User: What is the target, and where does the binder sit on it?

Expert: It is a Rieske domain-containing protein from Flavobacteriaceae, possibly just one domain of it. The binder, an antibody Fv, sits on a patch of loops and a short helical stretch.

User: Here is the target: MKPYLYLFISLAFMACSKNSVDENCNFIPNIGVNESFNLVFEPFSRLSIGTSIYVPNYGYRGIFITNTGSGYVAFEATDPNHIPSPCSKLTLSGNNAICGCEDANTYNLFTGLPVNNSELRCRLKEYRAEKTGNTLRVYN

And here is the starting Fv: VH: EVQLQESGPSLVKPSQTLSLTCSVTGDSITKGRWSWIRKFPGNKLEYMGYISARGKTYYHPSLKSRISITRDTSKNQHYLQLSSVTTEDTATYYCANDIPKYWGEGTLVTVSA VL: DIVLTQSPATLSVTPGDSVSLSCRASQSVSMGLHWYQQKSHESPRLLIKYATTLESGIPSRFSGSGSGTDFTLSINSVETEDFGMYFCQQDFDDPLTFGGGTKLEIK

Folding the sequences together gives this model.
């Protein structure tokens, strides 16, 4: 009973992003994502515990997927803290995503939270990620 | 509602610096993205650059050696400076906000001897 | 640079006609394409953002479609206030670029 309530609260928090959404955080276009990835094949076979990968061509500028050990999290590869522009593509650096703009906004890919500037109000745009067998479904 | 108004000289001599002011009302220039765009004779639009909410600037590469976008947050104004102008810089200059979504009325600047 | 090629350069129509304006990008811009209208003696007006999203306050007769390299602005039943210039613009890659425009004029 307690694990289900706990999971439900976590899912509601992740699904809505209501608790952390600022009106300024809704710059990124809402492109539909509904993909199923096979964890046996490259590049998804590289998702060992504590590992992040970049998957191009989904969402606006691609997605990051991280195996947290307790599940998977998926984030949009566009910096949410300013209007999308060519420099605002996030690039993978270990378990961080780094904005290509001069501010170099940096985000933790386990949590989606900023790590290098306490003034940043927006977390990464999140996609749902659910594992069933060898399939990881990433969707919004 | 956000409103933008350009001001500055309508005539500039070659080799001088073009200086324009964008006065903003209805929102703070510390929010969003504040751009300069120009429209040449013949309906060609050029995105010149912007200043971000945090004061960082981004310039079109062809203008990078000549352009400066700055701001004064206490006056809620941002500024365009374009150095070493030629007759090819004759255009209508717009300031804008967002994508851009909100545009000023535009000001025609003629570069002529 | 990403070149946006708009066609036709001029489109002459009668009010009530339905029209489509084309914008083709020299390489993929994903959904990072926007449409503007500019009437004589006016500033540009954002119509469509991110290829398909109608901007608030824009009449529903305007719509956008496409992604990647091929984009279309459609006007269903053109009204007299719709005549003017139409521009596409991309902000997906540097430098940010505009198309050359399509003039929509009365036949």
């Amino acid at each position: 009973m307690k694990p289900y309530l706990y999971l439900f609260i976590s899912l509601a928090f992740m699904a809505c992003s209501k608790n952390s959404v600022d009106e300024n955080c809704n710059f990124i276009p809402n492109i539909g994502v509904n993909e199923s990835f096979n964890l046996v094949f490259e590049p998804f076979s590289r998702l060992s515990i504590g590992t992040s990968i970049y998957v191009p061509n989904y969402g606006y500028r691609g997605i990051f997927i991280t195996n947290t050990g307790s599940g998977y999290v998926a984030f949009e590869a566009t910096d949410p803290n300013h209007i999308p522009s060519p420099c605002s593509k996030l690039t993978l650096s270990g378990n961080n995503a780094i904005c290509g703009c001069e501010d170099a906004n940096t985000y933790n890919l386990f949590t989606g939270l900023p790590v290098n500037n306490s003034e940043l109000r927006c977390r990464l745009k999140e996609y749902r990620a659910e594992k069933t067998g060898n399939t990881l479904r990433v969707y919004n | 509602e956000v409103q933008l108004q350009e001001s500055g000289p309508s005539l500039v001599k070659p080799s001088q610096t073009l200086s324009l002011t964008c006065s903003v009302t209805g929102d703070s220039i510390t929010k969003g993205r504040w751009s300069w765009i120009r429209k040449f004779p013949g309906n060609k639009l050029e995105y010149m650059g912007y200043i971000s909410a945090r004061g960082k600037t981004y310039y079109h590469p062809s203008l990078k050696s000549r352009i400066s976008i700055t701001r004064d947050t206490s006056k809620n104004q941002h500024y365009l400076q374009l150095s070493s102008v030629t007759t090819e810089d004759t255009a209508t200059y717009y300031c804008a906000n967002d994508i851009p979504k909100y545009w000023g009325e535009g000001t025609l600047v003629t570069v002529s001897a | 640079d990403i070149v946006l090629t708009q066609s036709p350069a001029t489109l002459s129509v009668t009010p009530g006609d339905s029209v489509s304006l084309s914008c083709r990008a020299s390489q993929s811009v994903s959904m990072g394409l926007h449409w503007y209208q500019q009437k004589s003696h006016e500033s540009p007006r954002l119509l469509i953002k991110y290829a398909t999203t109608l901007e608030s306050g824009i009449p529903s007769r305007f719509s956008g479609s496409g992604s990647g390299t091929d984009f279309t602005l459609s006007i269903n039943s053109v009204e007299t206030e719709d005549f003017g210039m139409y521009f596409c613009q991309q902000d997906f890659d540097d430098p940010l670029t505009f198309g050359g425009g399509t003039k929509l004029e009365i036949k």

Which residues form the site?

Expert: The target's loops supply Pro29, Asn30, Ile31, Gly59, Tyr60, Arg61, Ile83, Pro84, Ser85 and Glu102, while Pro86 and Cys87 are helical. Numbering runs sequentially along each chain, without an antibody scheme. All structures and binding effects here come from computational prediction, not laboratory measurement.

User: The first trial is heavy-chain R33K. What happens?

Expert: Arg33, in CDR-H1, rests against the target's Ile83. Lysine brings a large predicted loss, with no reliable pose. Charge is preserved, so arginine's reach or flat guanidinium group may matter.

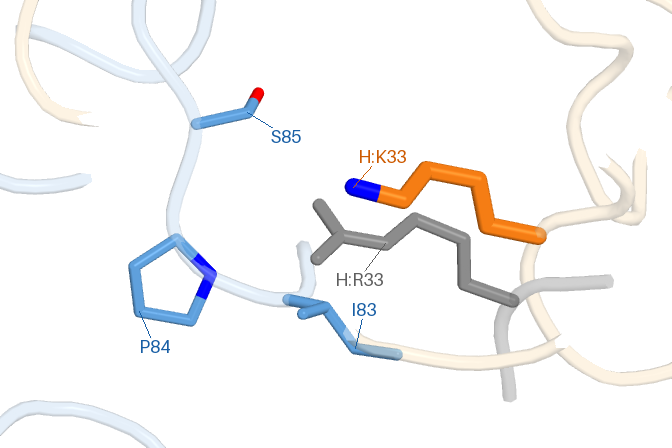
Heavy-chain R33K near Ile83, Pro84 and Ser85, with the old side chain gray, the new one orange and target residues blue. Dashes in these pictures mark polar contacts in a single prediction; the text counts only contacts that most of the models share.

User: What about heavy-chain A53G with light-chain D91N and D94K?

Expert: Ala53 has no stable contact, Asp91 grazes the target's Tyr60, Arg61 and Pro84 through Pro86, and Asp94 lies against Pro86. Predicted affinity is essentially unchanged, so the starting design stays. Asn91 hydrogen-bonds to Pro84's backbone, Lys94 still meets Pro86, and Gly53 stays clear. Hydrogen bonds also appear elsewhere, so gains and costs may cancel.

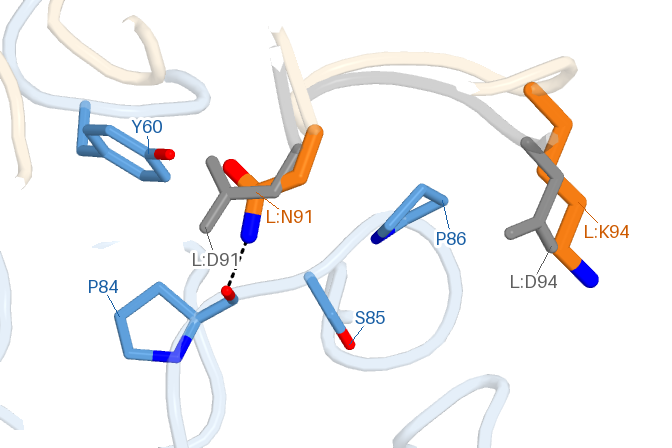
Light-chain D91N and D94K near the target's Tyr60, Pro84, Ser85 and Pro86.

User: And light-chain G32Y, Y50V and D94N together?

Expert: Gly32 brushes the target's Tyr60, Tyr50 leans on Pro29, and Asp94 on Pro86. The modelled interaction gets much weaker, and no dependable pose emerges. Crowding at 32 or losing the ring at 50 could contribute, but neither is isolated.

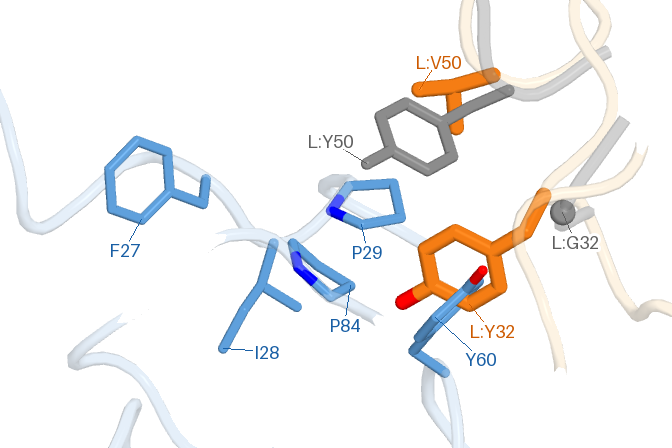
Light-chain G32Y and Y50V, overlaid on the earlier pose, near the target's Pro29, Tyr60 and Pro84.

User: What does heavy-chain Y58P do?

Expert: Tyr58, in CDR-H2, has no lasting target contact. Proline causes a large predicted loss and leaves the pose uncertain. Contacts don't explain this; proline may distort the strand supporting the loop.

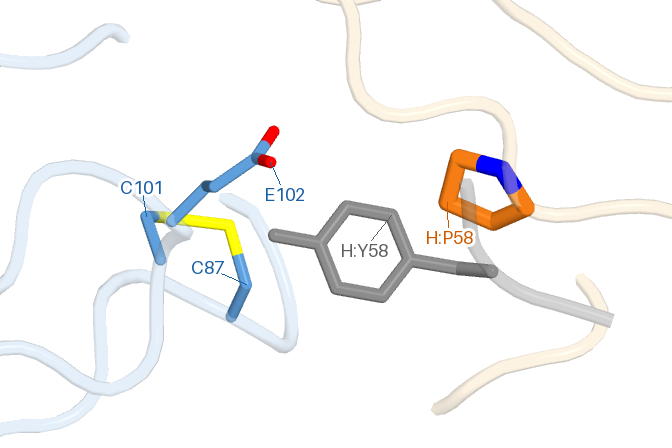
Heavy-chain Y58P with the target's Cys87, Cys101 and Glu102.

User: How do heavy-chain R54K, D98E and I99L fare?

Expert: Arg54 forms a salt bridge with the target's Asp103, while Asp98 and Ile99, in CDR-H3, skim Ile83. Predicted affinity increases, making this the best design so far. Lys54 gives up the bridge and grazes Glu102, Glu98 settles against Ile83, and Leu99 has no stable contact. Light-chain Ser30 gains a hydrogen bond to Tyr60's backbone. Glutamate's extra length may help, though the credit is shared.

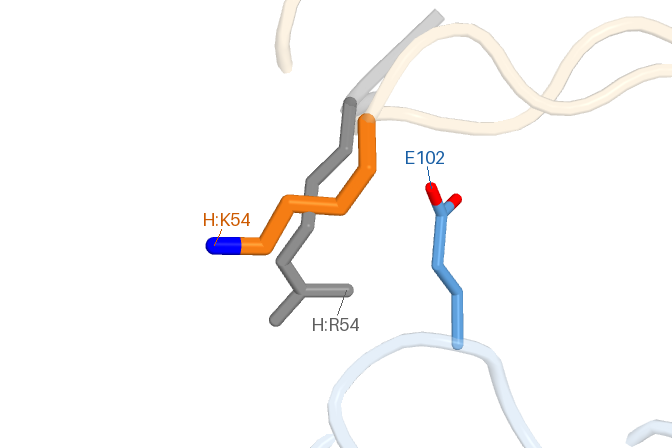
Heavy-chain R54K beside the target's Glu102, with the old binder overlaid on the new pose.

User: Building on that, what about light-chain S30P, D91G and F92W?

Expert: Ser30 has that hydrogen bond, and Asp91 only light contacts. Phe92 lies against the target's Tyr60 and Arg61, and its backbone hydrogen-bonds to Arg61. Predicted affinity decreases sharply, with no trustworthy pose. Proline removes serine's hydrogen-bond donors, glycine may loosen CDR-L3, and tryptophan may be too bulky; any could be responsible.

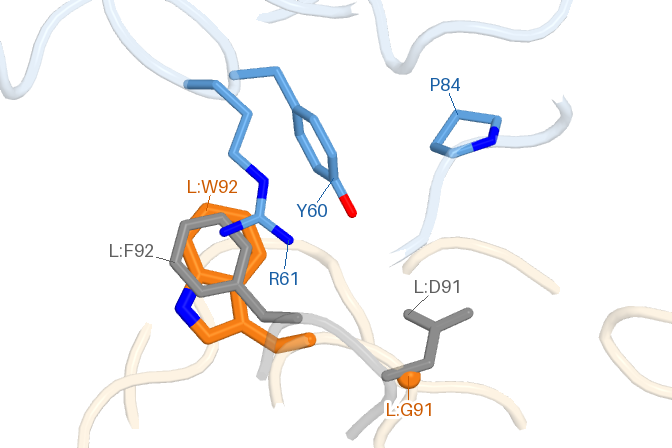
Light-chain F92W and D91G near the target's Tyr60, Arg61 and Pro84.

User: And heavy-chain Y50W?

Expert: Tyr50, in CDR-H2, just reaches the target's Pro86. The modelled interaction holds about level, and the mutation is not kept. Tryptophan brushes Ser85 instead, so either ring seems peripheral.

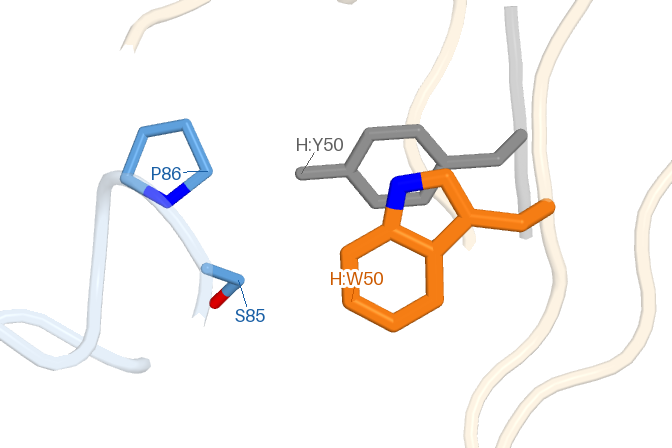
Heavy-chain Y50W near the target's Ser85 and Pro86.

User: What does light-chain D91N do alone?

Expert: Asp91 sits loosely among the target's Tyr60, Arg61, Pro84, Ser85 and Pro86. The result is a large predicted gain, and this becomes the best design so far. Asn91 hydrogen-bonds to Pro84's backbone, as does light-chain Tyr50. Light-chain Met31 now meets Pro29, and heavy-chain Ser52 hydrogen-bonds to Glu102. Asparagine's amide can donate to a backbone carbonyl, which charged aspartate cannot, and this probably seats the interface better. Its companion mutations or the different background may have masked that earlier.

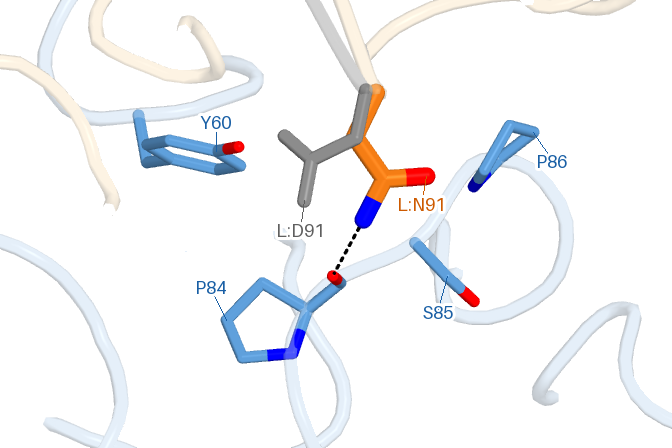
Light-chain D91N among the target's Tyr60, Pro84, Ser85 and Pro86.

User: How about light-chain F92V?

Expert: Phe92's ring lies against the target's Tyr60 and Arg61. With valine, the modelled interaction gets far weaker. The backbone hydrogen bond to Arg61 survives but the packing disappears, suggesting valine is too short to cover those side chains.

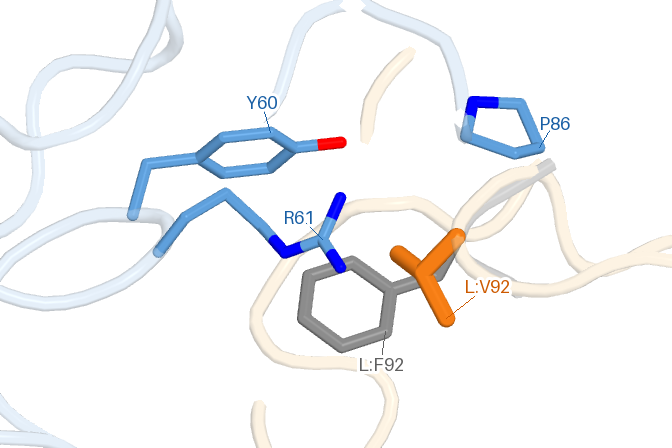
Light-chain F92V near the target's Tyr60, Arg61 and Pro86.

User: What about heavy-chain S52R and A53D with light-chain N91R?

Expert: Ser52 hydrogen-bonds to the target's Glu102, Ala53 grazes it, and Asn91 bonds to Pro84's backbone. A large predicted loss follows, without a reliable pose. Arginines may not fit where small polar groups bonded, and Asp53 may repel Glu102, but these effects cannot be separated.

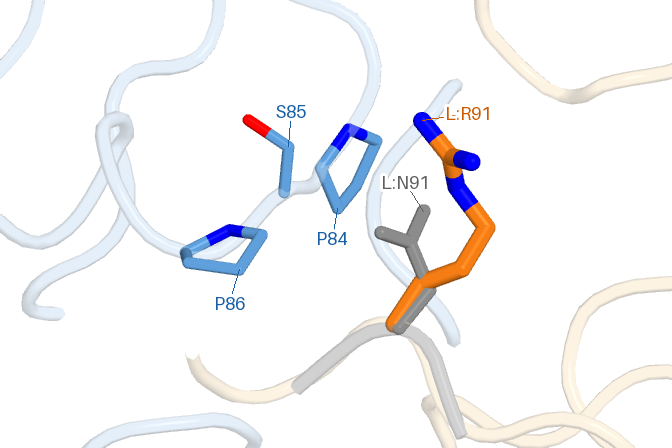
Light-chain N91R, overlaid on the earlier pose, near the target's Pro84, Ser85 and Pro86.

User: And heavy-chain R33Y and K54S with light-chain M31E?

Expert: Arg33 now skims the target's Ser85, Cys87 and Cys101. Lys54 rests on Glu102, and Met31 on Pro29, Ile31 and Tyr60. Predicted affinity decreases steeply, and the pose is unresolved. Possible causes include replacing Arg33, removing a positive charge beside Glu102, and putting a carboxylate on a hydrophobic patch.

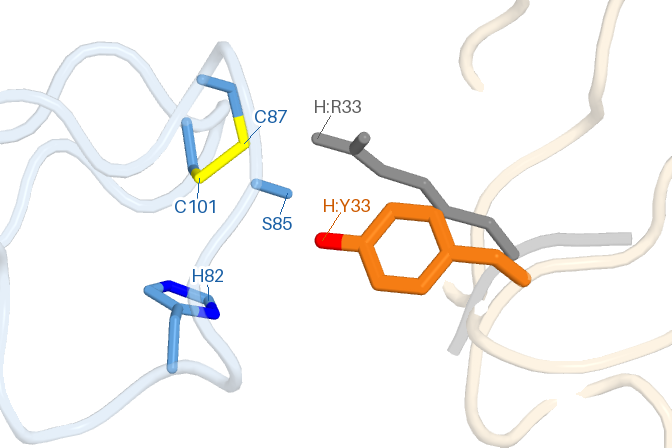
Heavy-chain R33Y, overlaid on the earlier pose, near the target's His82, Ser85, Cys87 and Cys101.

User: What happens with light-chain Y50W?

Expert: This tyrosine, in CDR-L2, contacts the target's Pro29, Ile83 and Pro84 and hydrogen-bonds to Pro84's backbone. The modelled interaction gets weaker. Tryptophan lies against Pro29, Tyr60 and Pro84 but loses the hydrogen bond, probably for lack of the hydroxyl. A new bond from heavy-chain Arg33 to Ser85 apparently does not compensate.

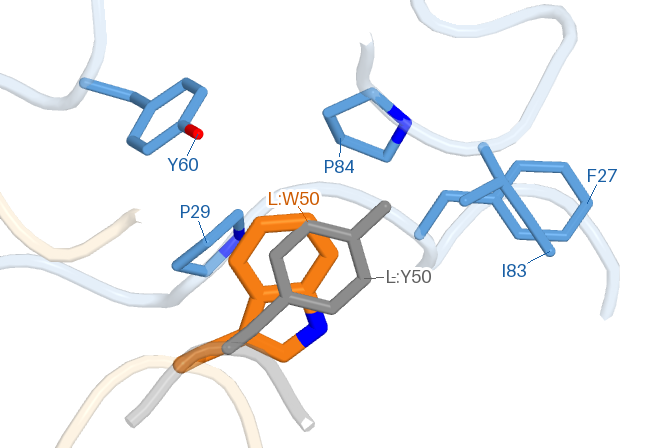
Light-chain Y50W near the target's Pro29, Tyr60, Ile83 and Pro84.

User: How do heavy-chain A53G and K101E fare with light-chain D93E?

Expert: Ala53 brushes the target's Glu102, Lys101 has no stable contact, and Asp93 forms a salt bridge with Arg61. There is a predicted gain, so this is now the best design so far. Gly53 and heavy-chain Glu101 make no lasting contact, while Glu93 loses the bridge and grazes Pro86. Heavy-chain Glu98 regains its packing against Ile83, but the contacts otherwise explain little, and no single mutation earns the credit.

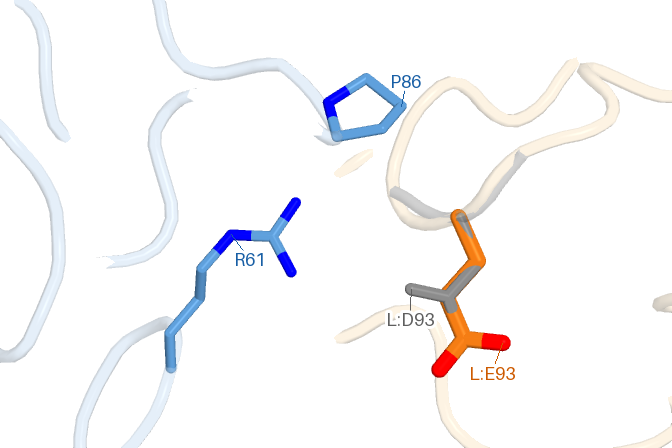
Light-chain D93E near the target's Arg61 and Pro86.

User: What about light-chain Y50I, D94E and L96S?

Expert: Tyr50 lies against the target's Pro29 and Pro84, bonding to the latter's backbone; Asp94 and Leu96 both rest on Pro86. The predicted loss is large. Ile50 keeps the packing without the hydrogen bond, Glu94 still meets Pro86, and Ser96 loses contact. Heavy-chain Glu98's packing and light-chain Ser30's hydrogen bond also vanish. The missing hydroxyl and leucine plausibly both contribute.

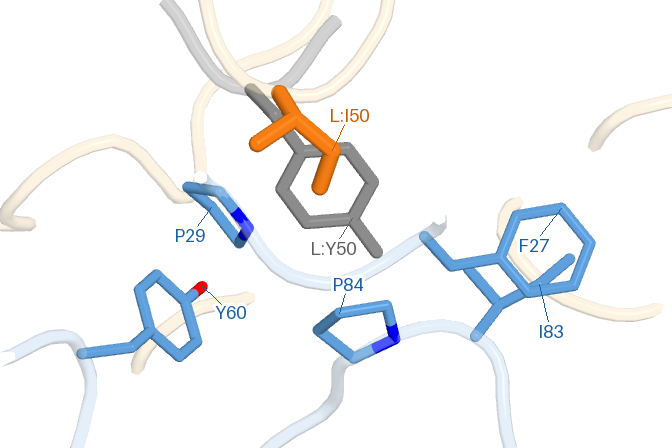
Light-chain Y50I near the target's Pro29, Tyr60, Ile83 and Pro84.

User: And heavy-chain S52G with light-chain Y50H and F92P?

Expert: Ser52 bonds to the target's Glu102, Tyr50 engages Pro29 and Pro84, and Phe92 covers Tyr60 and Arg61. The modelled interaction gets much weaker, with no credible pose. Each mutation alters a contacting side chain, so the damage may be cumulative.

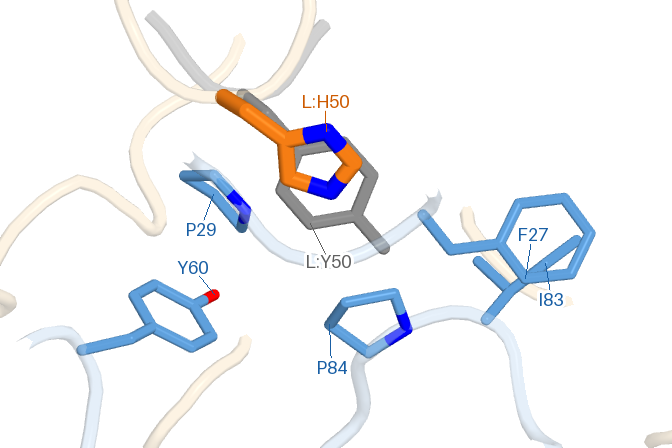
Light-chain Y50H near the target's Pro29, Tyr60, Ile83 and Pro84.

User: What does light-chain E93S do?

Expert: Glu93 only brushes the target's Pro86. Predicted affinity decreases, so glutamate stays. Serine brushes Pro86 too, leaving no explanation in the contacts; longer-range attraction to Arg61 may favor an acid here.

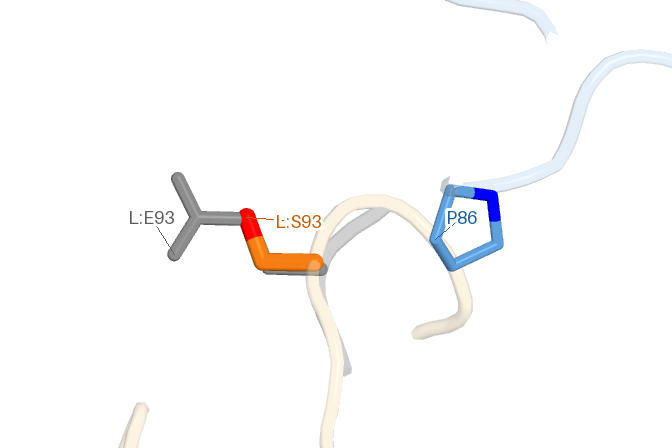
Light-chain E93S beside the target's Pro86.

User: Which design comes out best overall?

Expert: The one carrying heavy-chain A53G, R54K, D98E, I99L and K101E with light-chain D91N and D93E. Its predicted affinity is far above the start's, and its interface is modelled with confidence.

Its sequence is: VH: EVQLQESGPSLVKPSQTLSLTCSVTGDSITKGRWSWIRKFPGNKLEYMGYISGKGKTYYHPSLKSRISITRDTSKNQHYLQLSSVTTEDTATYYCANELPEYWGEGTLVTVSA VL: DIVLTQSPATLSVTPGDSVSLSCRASQSVSMGLHWYQQKSHESPRLLIKYATTLESGIPSRFSGSGSGTDFTLSINSVETEDFGMYFCQQNFEDPLTFGGGTKLEIK

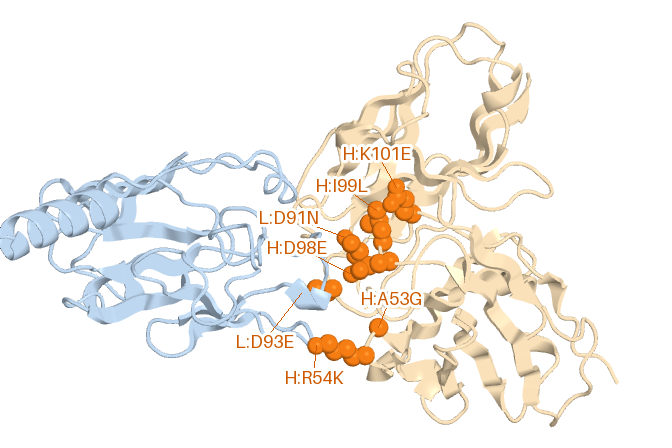
The final complex, with the target pale blue, the binder pale orange and side chains that differ from the start as orange spheres.

User: What does this target want from a binder?

Expert: The predictions favor neutral hydrogen-bond donors facing the target's Pro84 backbone: asparagine at light-chain 91 and tyrosine at light-chain 50. They also favor phenylalanine at light-chain 92 over Tyr60 and Arg61, an acid at light-chain 93, and arginine at heavy-chain 33.

Other contacts rest on grouped mutations or the modelled pose alone. On the light chain, Met31 covers the hydrophobic Pro29, Ile31 and Tyr60 patch, Ser30 bonds to Tyr60's backbone, and Asp94 and Leu96 meet Pro86. On the heavy chain, Ser52, Lys54 and Lys56 offer a hydroxyl and positive charges to Glu102, while Glu98 reaches Ile83.

The predictions argue against shrinking light-chain Phe92, trading light-chain Tyr50's hydroxyl for bulk, putting proline at heavy-chain 58, or assuming lysine can stand in for heavy-chain Arg33.